# Substitutions in a nanobody against a bacterial FMN-binding domain-containing protein

Target, a bacterial FMN-binding domain-containing protein: MSWVRYTVPAAAILSAASPAYAVRYLSIEEAQKEAFPSATHFSEVQTGRVWKAEAAGKVVGFFVFDRVVGKHLFIDYAVALTPAGAVHKVEILEYRESYGGEIRSSSWLAQFAGKTSSSALKINGDIRNIAGATLSSTHVTEGVKRILAAYGNRLR

Starting nanobody (both chains numbered sequentially): QLQLVESGGGLVQAGGSMRLSCAASGSILTNNAGWHRQAPGKQRELVAAILWDTIYYDDSVKGRFTISRDNTKNTVYLQMNSLKVEDTAVYYCARDDVSGTNPTFYWGQGTQVTVSS

This is the structural model for those sequences.
């Protein structure tokens, strides 16, 4: 029964381990819709990790779910890629720490658009730091770089 | 109905070693796994994690702790060497659940590790 996951103390503890300032912004489906509003179909390329987005039988991009560590707790985020493997969008799904939530800023996240596997992806290089959020911004930036290295030339 | 069973905790002298195990039973999971700890008066903190292609260690444990997994047994390990009194905490295993609409972790109930001087 699906409710068992909902009421199992271990599952509740997984979410409840987050401090009171933790914020969940988007589910996977909501993040996919935000990244690819024209898509009518998402199919898994890699279970729980990579989805192909299609509109009218045409690939419009790929959605990659990822997780990095902020200071002490996980940041759930996603990298949407163009069909050619460049970053289309980066979205924060859940942020669990008291500081550093500024990485959800649309202006900060917009810096990733157009980045490729050959981009530097370096804080205070091609990606601005956020004062008070250096660990989170650095770790998300490193995560985007790893995703591009893994998938930027390998998805069809 | 994922269940996580942690084992291996207990009392150990400073400088000693201990191995924690976390066996998962139930549904298929991603290969993601982690160990967190919570000392009295502190926030729960990540100690080590396997996140797809990346292994993370907190700076306080680098070089002393090793996370590993045996996928055939669906078991995650934390080898802890050169233990210090500061490592005393409840250690929690976490396994990833990215099914459905919300990514969550499943947590074990914790195992106490006590390092005596």

All structures and effects on binding were computed from a model's assessment of the interface, not measured.

## Ser99Asp + Phe105Gly + Tyr106Ala

Ser99Asp + Phe105Gly + Tyr106Ala, all in CDR3, was predicted to weaken binding greatly. Of the original residues, only Phe105 had made steady contact, lying against target Arg67 and Phe74. Gly105 merely grazed target Thr7 in a different binding orientation, suggesting that the lost ring had helped position the nanobody.

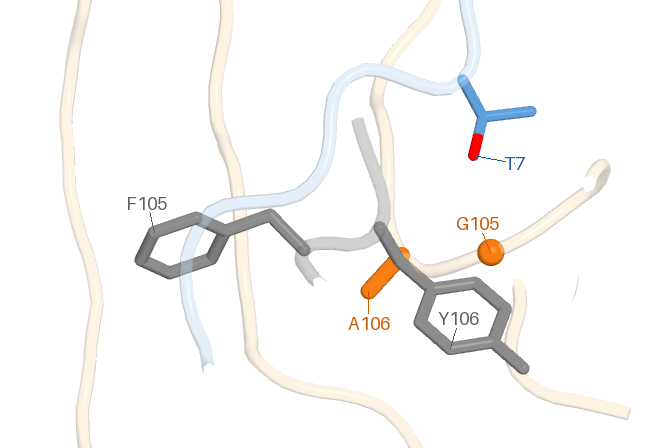
Phe105Gly and Tyr106Ala are shown with target Thr7, the old binder overlaid on the new pose (old side chains gray, new orange, target blue). Only one of the repeated predictions is pictured each time, with dashes for its possible hydrogen bonds; some don't hold up in repeat predictions, and the text doesn't count them.

## Asp97Trp + Ser99Asp + Thr101Arg

Asp97Trp + Ser99Asp + Thr101Arg left predicted binding essentially unchanged and was not retained. In CDR3, Arg101 formed a salt bridge with target Glu29, which threonine had only packed against, while positions 97 and 99 remained unengaged. Binder Val98 lost target Gly48, possibly offsetting any gain.

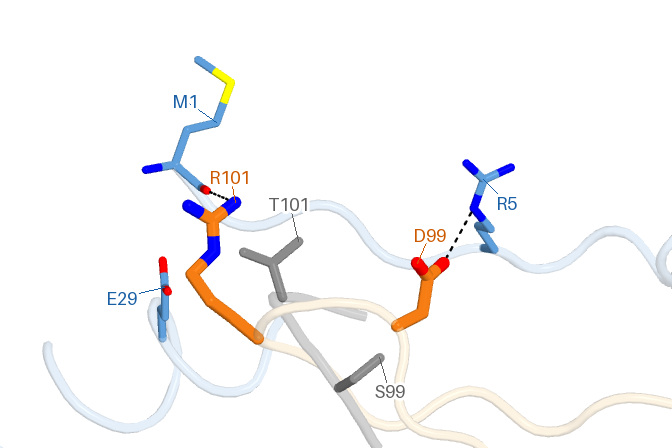
Thr101Arg and Ser99Asp are shown with target Met1, Arg5 and Glu29, the old binder overlaid on the new pose.

## Leu51Ala + Val98Ile

By the model, Leu51Ala + Val98Ile made the nanobody less likely to bind. CDR2 Leu51 had rested on target Arg67 and Phe74, which the shorter alanine scarcely reached, and binder His36 also lost Phe74. Position 98 moved from target Gly48 to Thr47. Thinner packing around Phe74 was a plausible cause.

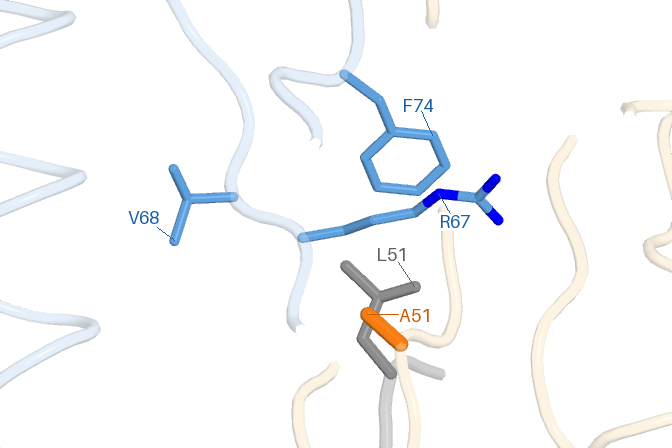
Leu51Ala is shown with target Arg67, Val68 and Phe74.

## Ser27Asp + Leu51Arg + Phe105Trp

Predicted binding fell sharply with Ser27Asp + Leu51Arg + Phe105Trp. The model could not place this nanobody reliably, leaving its contacts unknown. Binder Leu51 and Phe105 had both met target Arg67 and Phe74, so charge repulsion or crowding there may have contributed.

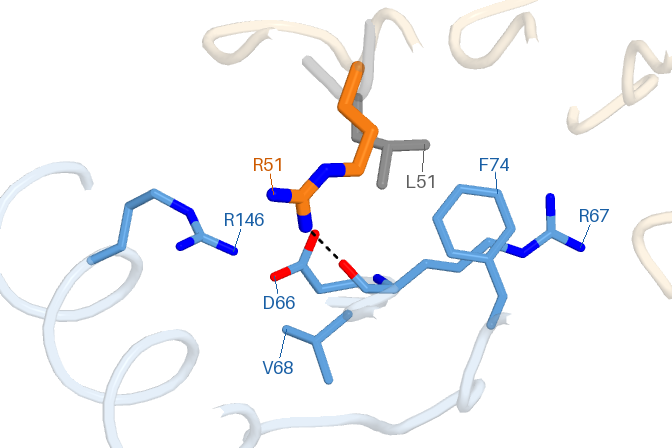
Leu51Arg is shown with target Asp66, Arg67, Phe74 and Arg146.

## Ala49Asp + Ala94Gly + Arg95Val

The model rated Ala49Asp + Ala94Gly + Arg95Val much less likely to bind. CDR2 Ala49 had sat against target Phe74, whereas Asp49 paired with target Arg146 in a rearranged complex. A carboxylate probably suited the aromatic surface poorly, although the two CDR3 substitutions, neither in steady contact, could have altered the loop.

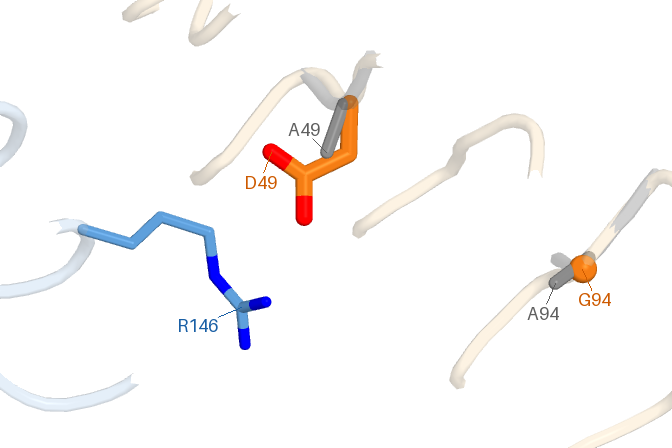
Ala49Asp and Ala94Gly are shown with target Arg146, the old binder overlaid on the new pose.

## Tyr56Met + Tyr106Met

Tyr56Met + Tyr106Met was predicted to weaken binding. CDR2 Tyr56 had packed against target Val69, but the flexible methionine only brushed Val69 and Arg146. Binder Trp52 also lost target Arg67, and Val98 lost target Gly48, consistent with a looser fit. Position 106 made no steady contact before or after.

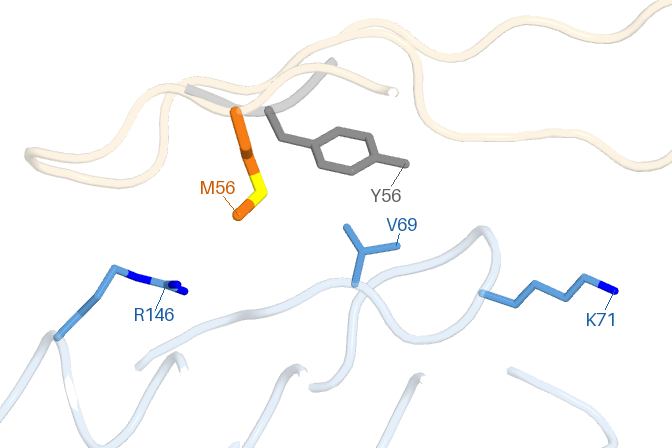
Tyr56Met is shown with target Val69, Lys71 and Arg146.

## Ala49Met + Tyr106Val

Ala49Met + Tyr106Val had little predicted effect, so the starting nanobody remained the parent sequence. Met49 kept alanine's contact with target Phe74, suggesting room for a flexible hydrophobic side chain, while Val106 stayed unengaged. Binder Tyr56 gained target Phe74 and Asn102 gained target Arg24, but Trp52 lost target Arg67.

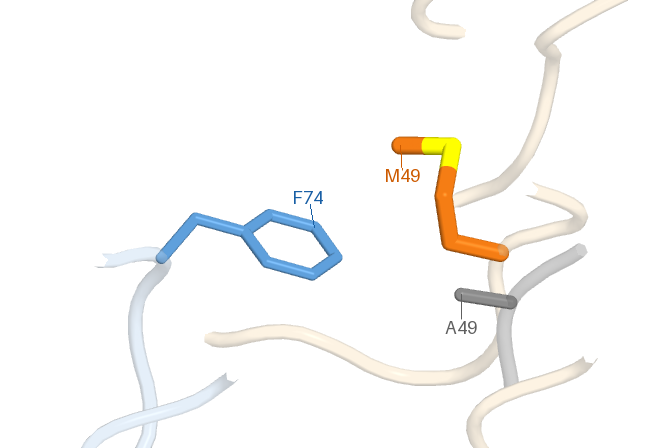
Ala49Met is shown with target Phe74.

## Trp52Phe + Pro103Ala

Trp52Phe + Pro103Ala was predicted to strengthen binding, and both substitutions entered the parent sequence. CDR2 Phe52 kept target Arg49, Phe65 and Asp66 but released Arg67; CDR3 Ala103 kept target Phe65 but released Ile28.

The smaller side chains may have let the nanobody resettle. Binder Asp53 gained a salt bridge to target Arg49, Asn31 hydrogen-bonded to the backbone of target Thr47, and Leu51 reached target Val68. These gains apparently outweighed lost framework contacts with target His72 and Phe74, although neither substitution was tested alone.

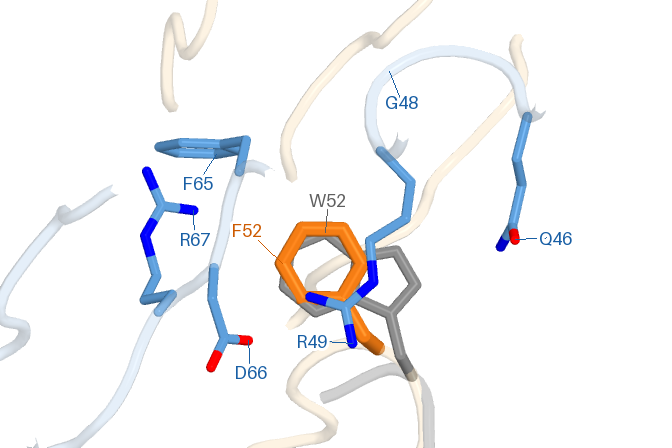
Trp52Phe is shown with target Arg49, Phe65, Asp66 and Arg67.

## Leu51Asp + Tyr56Val + Ala103Trp

Against the new parent sequence, Leu51Asp + Tyr56Val + Ala103Trp was predicted to weaken binding severely. No reliable complex emerged. The replaced residues had covered target Phe65, Arg67, Val68, Val69 and Phe74, so a buried charge at 51, shorter reach at 56 or excess bulk at 103 could each have been responsible.

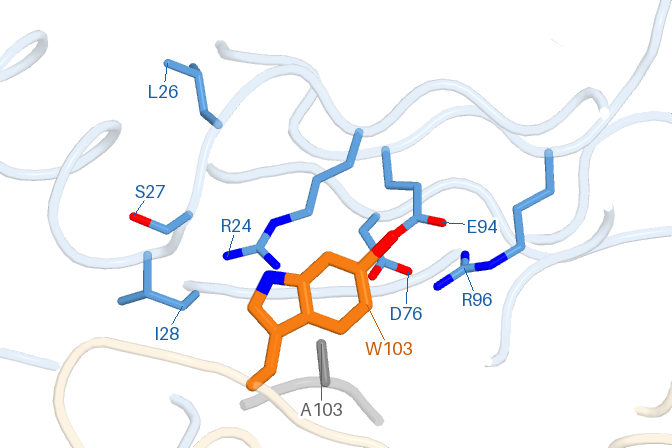
Ala103Trp is shown with target Arg24, Ile28 and Arg96.

## Asp53Tyr + Tyr106Phe

With Asp53Tyr + Tyr106Phe, binding became far less likely by the model. CDR2 position 53 exchanged its salt bridge to target Arg49 for packing against Arg49, Asp66 and Arg146, and binder Asn31 lost its hydrogen bond. Aromatic packing may have been a poor replacement for the charge pair, though an indirect effect of the unengaged Phe106 remained possible.

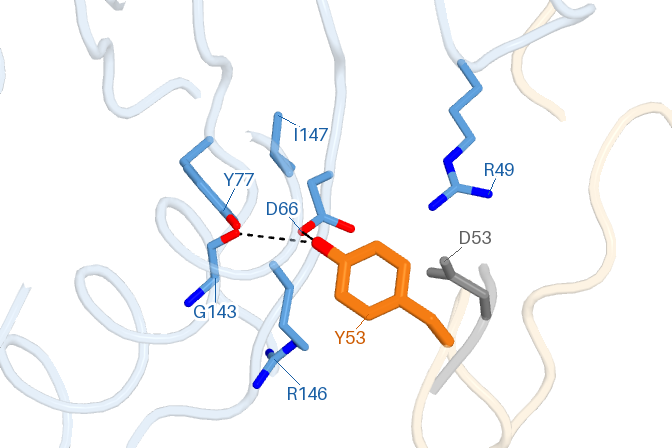
Asp53Tyr is shown with target Arg49, Asp66 and Arg146.

## Asn31Asp + Phe105Leu

Asn31Asp + Phe105Leu weakened predicted binding. In CDR1, Asp31 lost the bond to the backbone of target Thr47, perhaps because aspartate lacks asparagine's side-chain hydrogen-bond donor. Leu105 kept target Phe74 but traded Arg67 for Arg96. Either loss could have mattered.

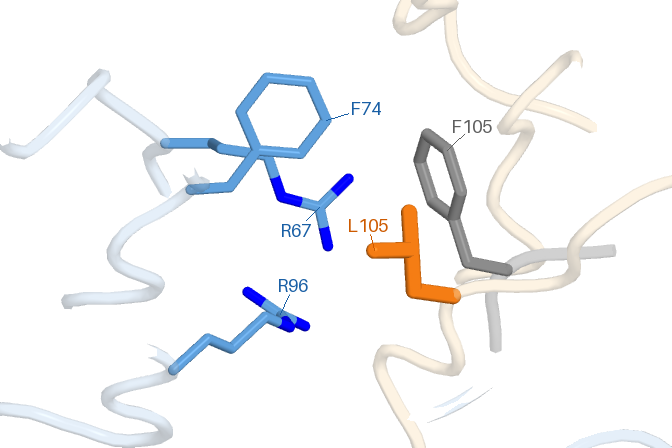
Phe105Leu is shown with target Arg67, Phe74 and Arg96.

## Ala49Ile + Tyr106Arg

The model predicted much weaker binding for Ala49Ile + Tyr106Arg. The placement was too uncertain for contacts to explain this. Because methionine had earlier been tolerated beside target Phe74, isoleucine's branching or the new charge at 106 seemed likelier causes than size alone.

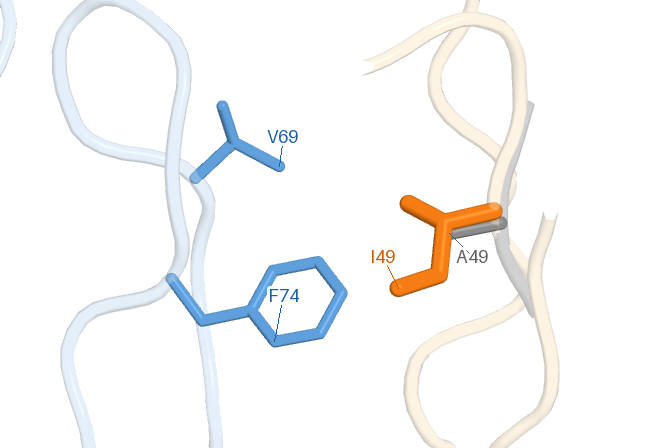
Ala49Ile is shown with target Val69 and Phe74.

## Thr54Glu + Tyr106Leu

Thr54Glu + Tyr106Leu was far less likely to bind, according to the model. CDR2 Glu54 lay against target Arg146 as threonine had, without forming a salt bridge, and Leu106 made no steady contact. Binder Asn31 lost its bond to target Thr47, but the contacts offered little else to explain so large a drop.

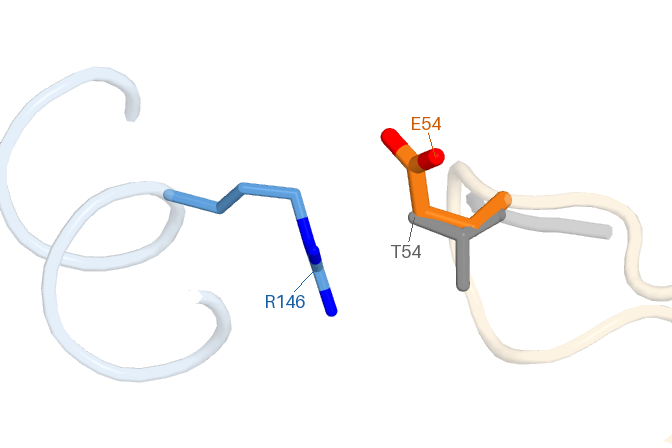
Thr54Glu is shown with target Arg146.

## Leu29Phe + Thr101Gly

Leu29Phe + Thr101Gly strengthened predicted binding and was carried into the parent sequence. CDR1 Phe29 rested on target Thr47, as leucine had, and neither residue at CDR3 position 101 made steady contact. New hydrogen bonds joined binder Asn31 to the backbone of target Gly48, and the backbone of binder Ala103 to target Arg67. The broader ring or glycine's flexibility may have helped the loops settle.

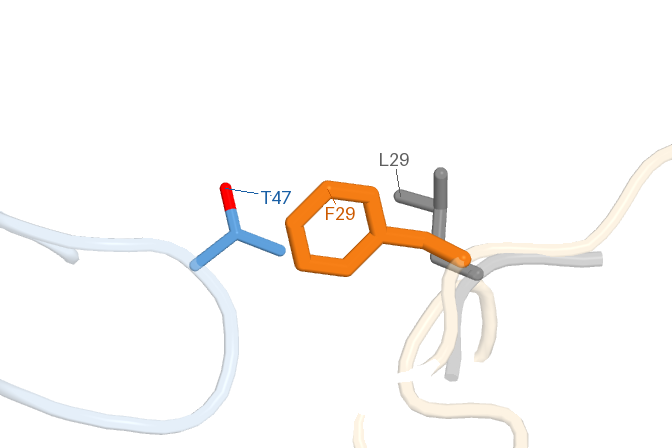
Leu29Phe is shown with target Thr47.

## Asn32Val + Asp96Leu + Phe105Asp

Asn32Val + Asp96Leu + Phe105Asp was more likely to bind, by the model, and was retained. CDR3 position 96 gave up its salt bridge to target Arg67, with leucine packing against Phe65 and Arg67 instead. Asp105 replaced phenylalanine's packing with salt bridges to target Arg67 and Arg96. The acidic and hydrophobic roles had thus swapped, possibly compensating for each other.

CDR1 position 32 still only grazed target Arg67. Binder Thr30 gained target Gly48, and Val98 moved from target Thr47 to Ile28 and Trp51, while binder Asn31 lost its hydrogen bonds.

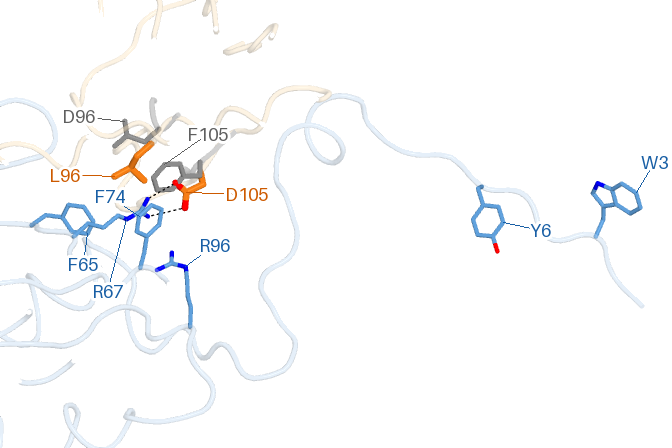
Phe105Asp and Asp96Leu are shown with target Phe65, Arg67, Phe74 and Arg96.

## Leu29Phe + Asn32Val + Trp52Phe + Asp96Leu + Thr101Gly + Pro103Ala + Phe105Asp

The best design combined these substitutions. Its interface was modelled with confidence, and it was predicted to be far more likely to bind than the starting nanobody.

Final sequence: QLQLVESGGGLVQAGGSMRLSCAASGSIFTNVAGWHRQAPGKQRELVAAILFDTIYYDDSVKGRFTISRDNTKNTVYLQMNSLKVEDTAVYYCARLDVSGGNATDYWGQGTQVTVSS

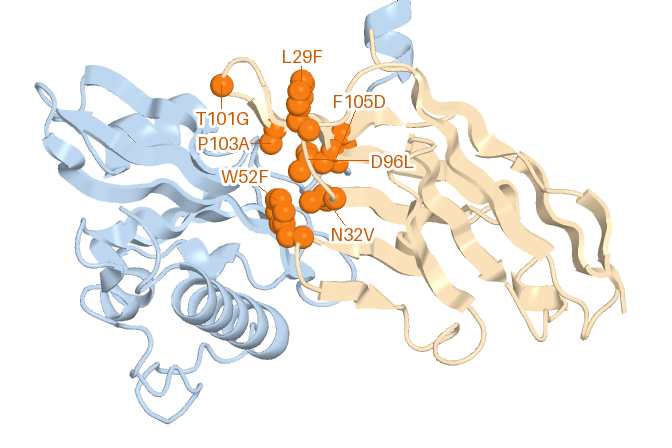
The final complex is shown with the target pale blue, the binder pale orange and side chains differing from the start as orange spheres.

The predictions favored hydrophobic cover for the target strand from Phe65 to Val69 and for Phe74. Binder Leu46, Leu51, Phe52, Tyr56 and Leu96 supplied it, with small alanines at 49 and 103, while Val98 reached target Ile28 and Trp51. Binder Phe29 and Thr30 covered target Thr47 and Gly48, and in the final model Gly101 formed backbone hydrogen bonds with target Ile28 and Glu29. Acidic residues were favored at 53, facing target Arg49, and at 105, facing target Arg67 and Arg96, the latter tested only alongside Leu96 and Val32.

The predictions disfavored designs with alanine or a charge at binder position 51, aspartate or isoleucine at 49, tyrosine at 53, glutamate at 54, smaller nonaromatic residues at 56, tryptophan at 103, or glycine, leucine or tryptophan at 105. Most designs replacing binder Tyr106 also fared poorly despite its lack of steady contact. Because substitutions always came in groups, each of these preferences remained an inference.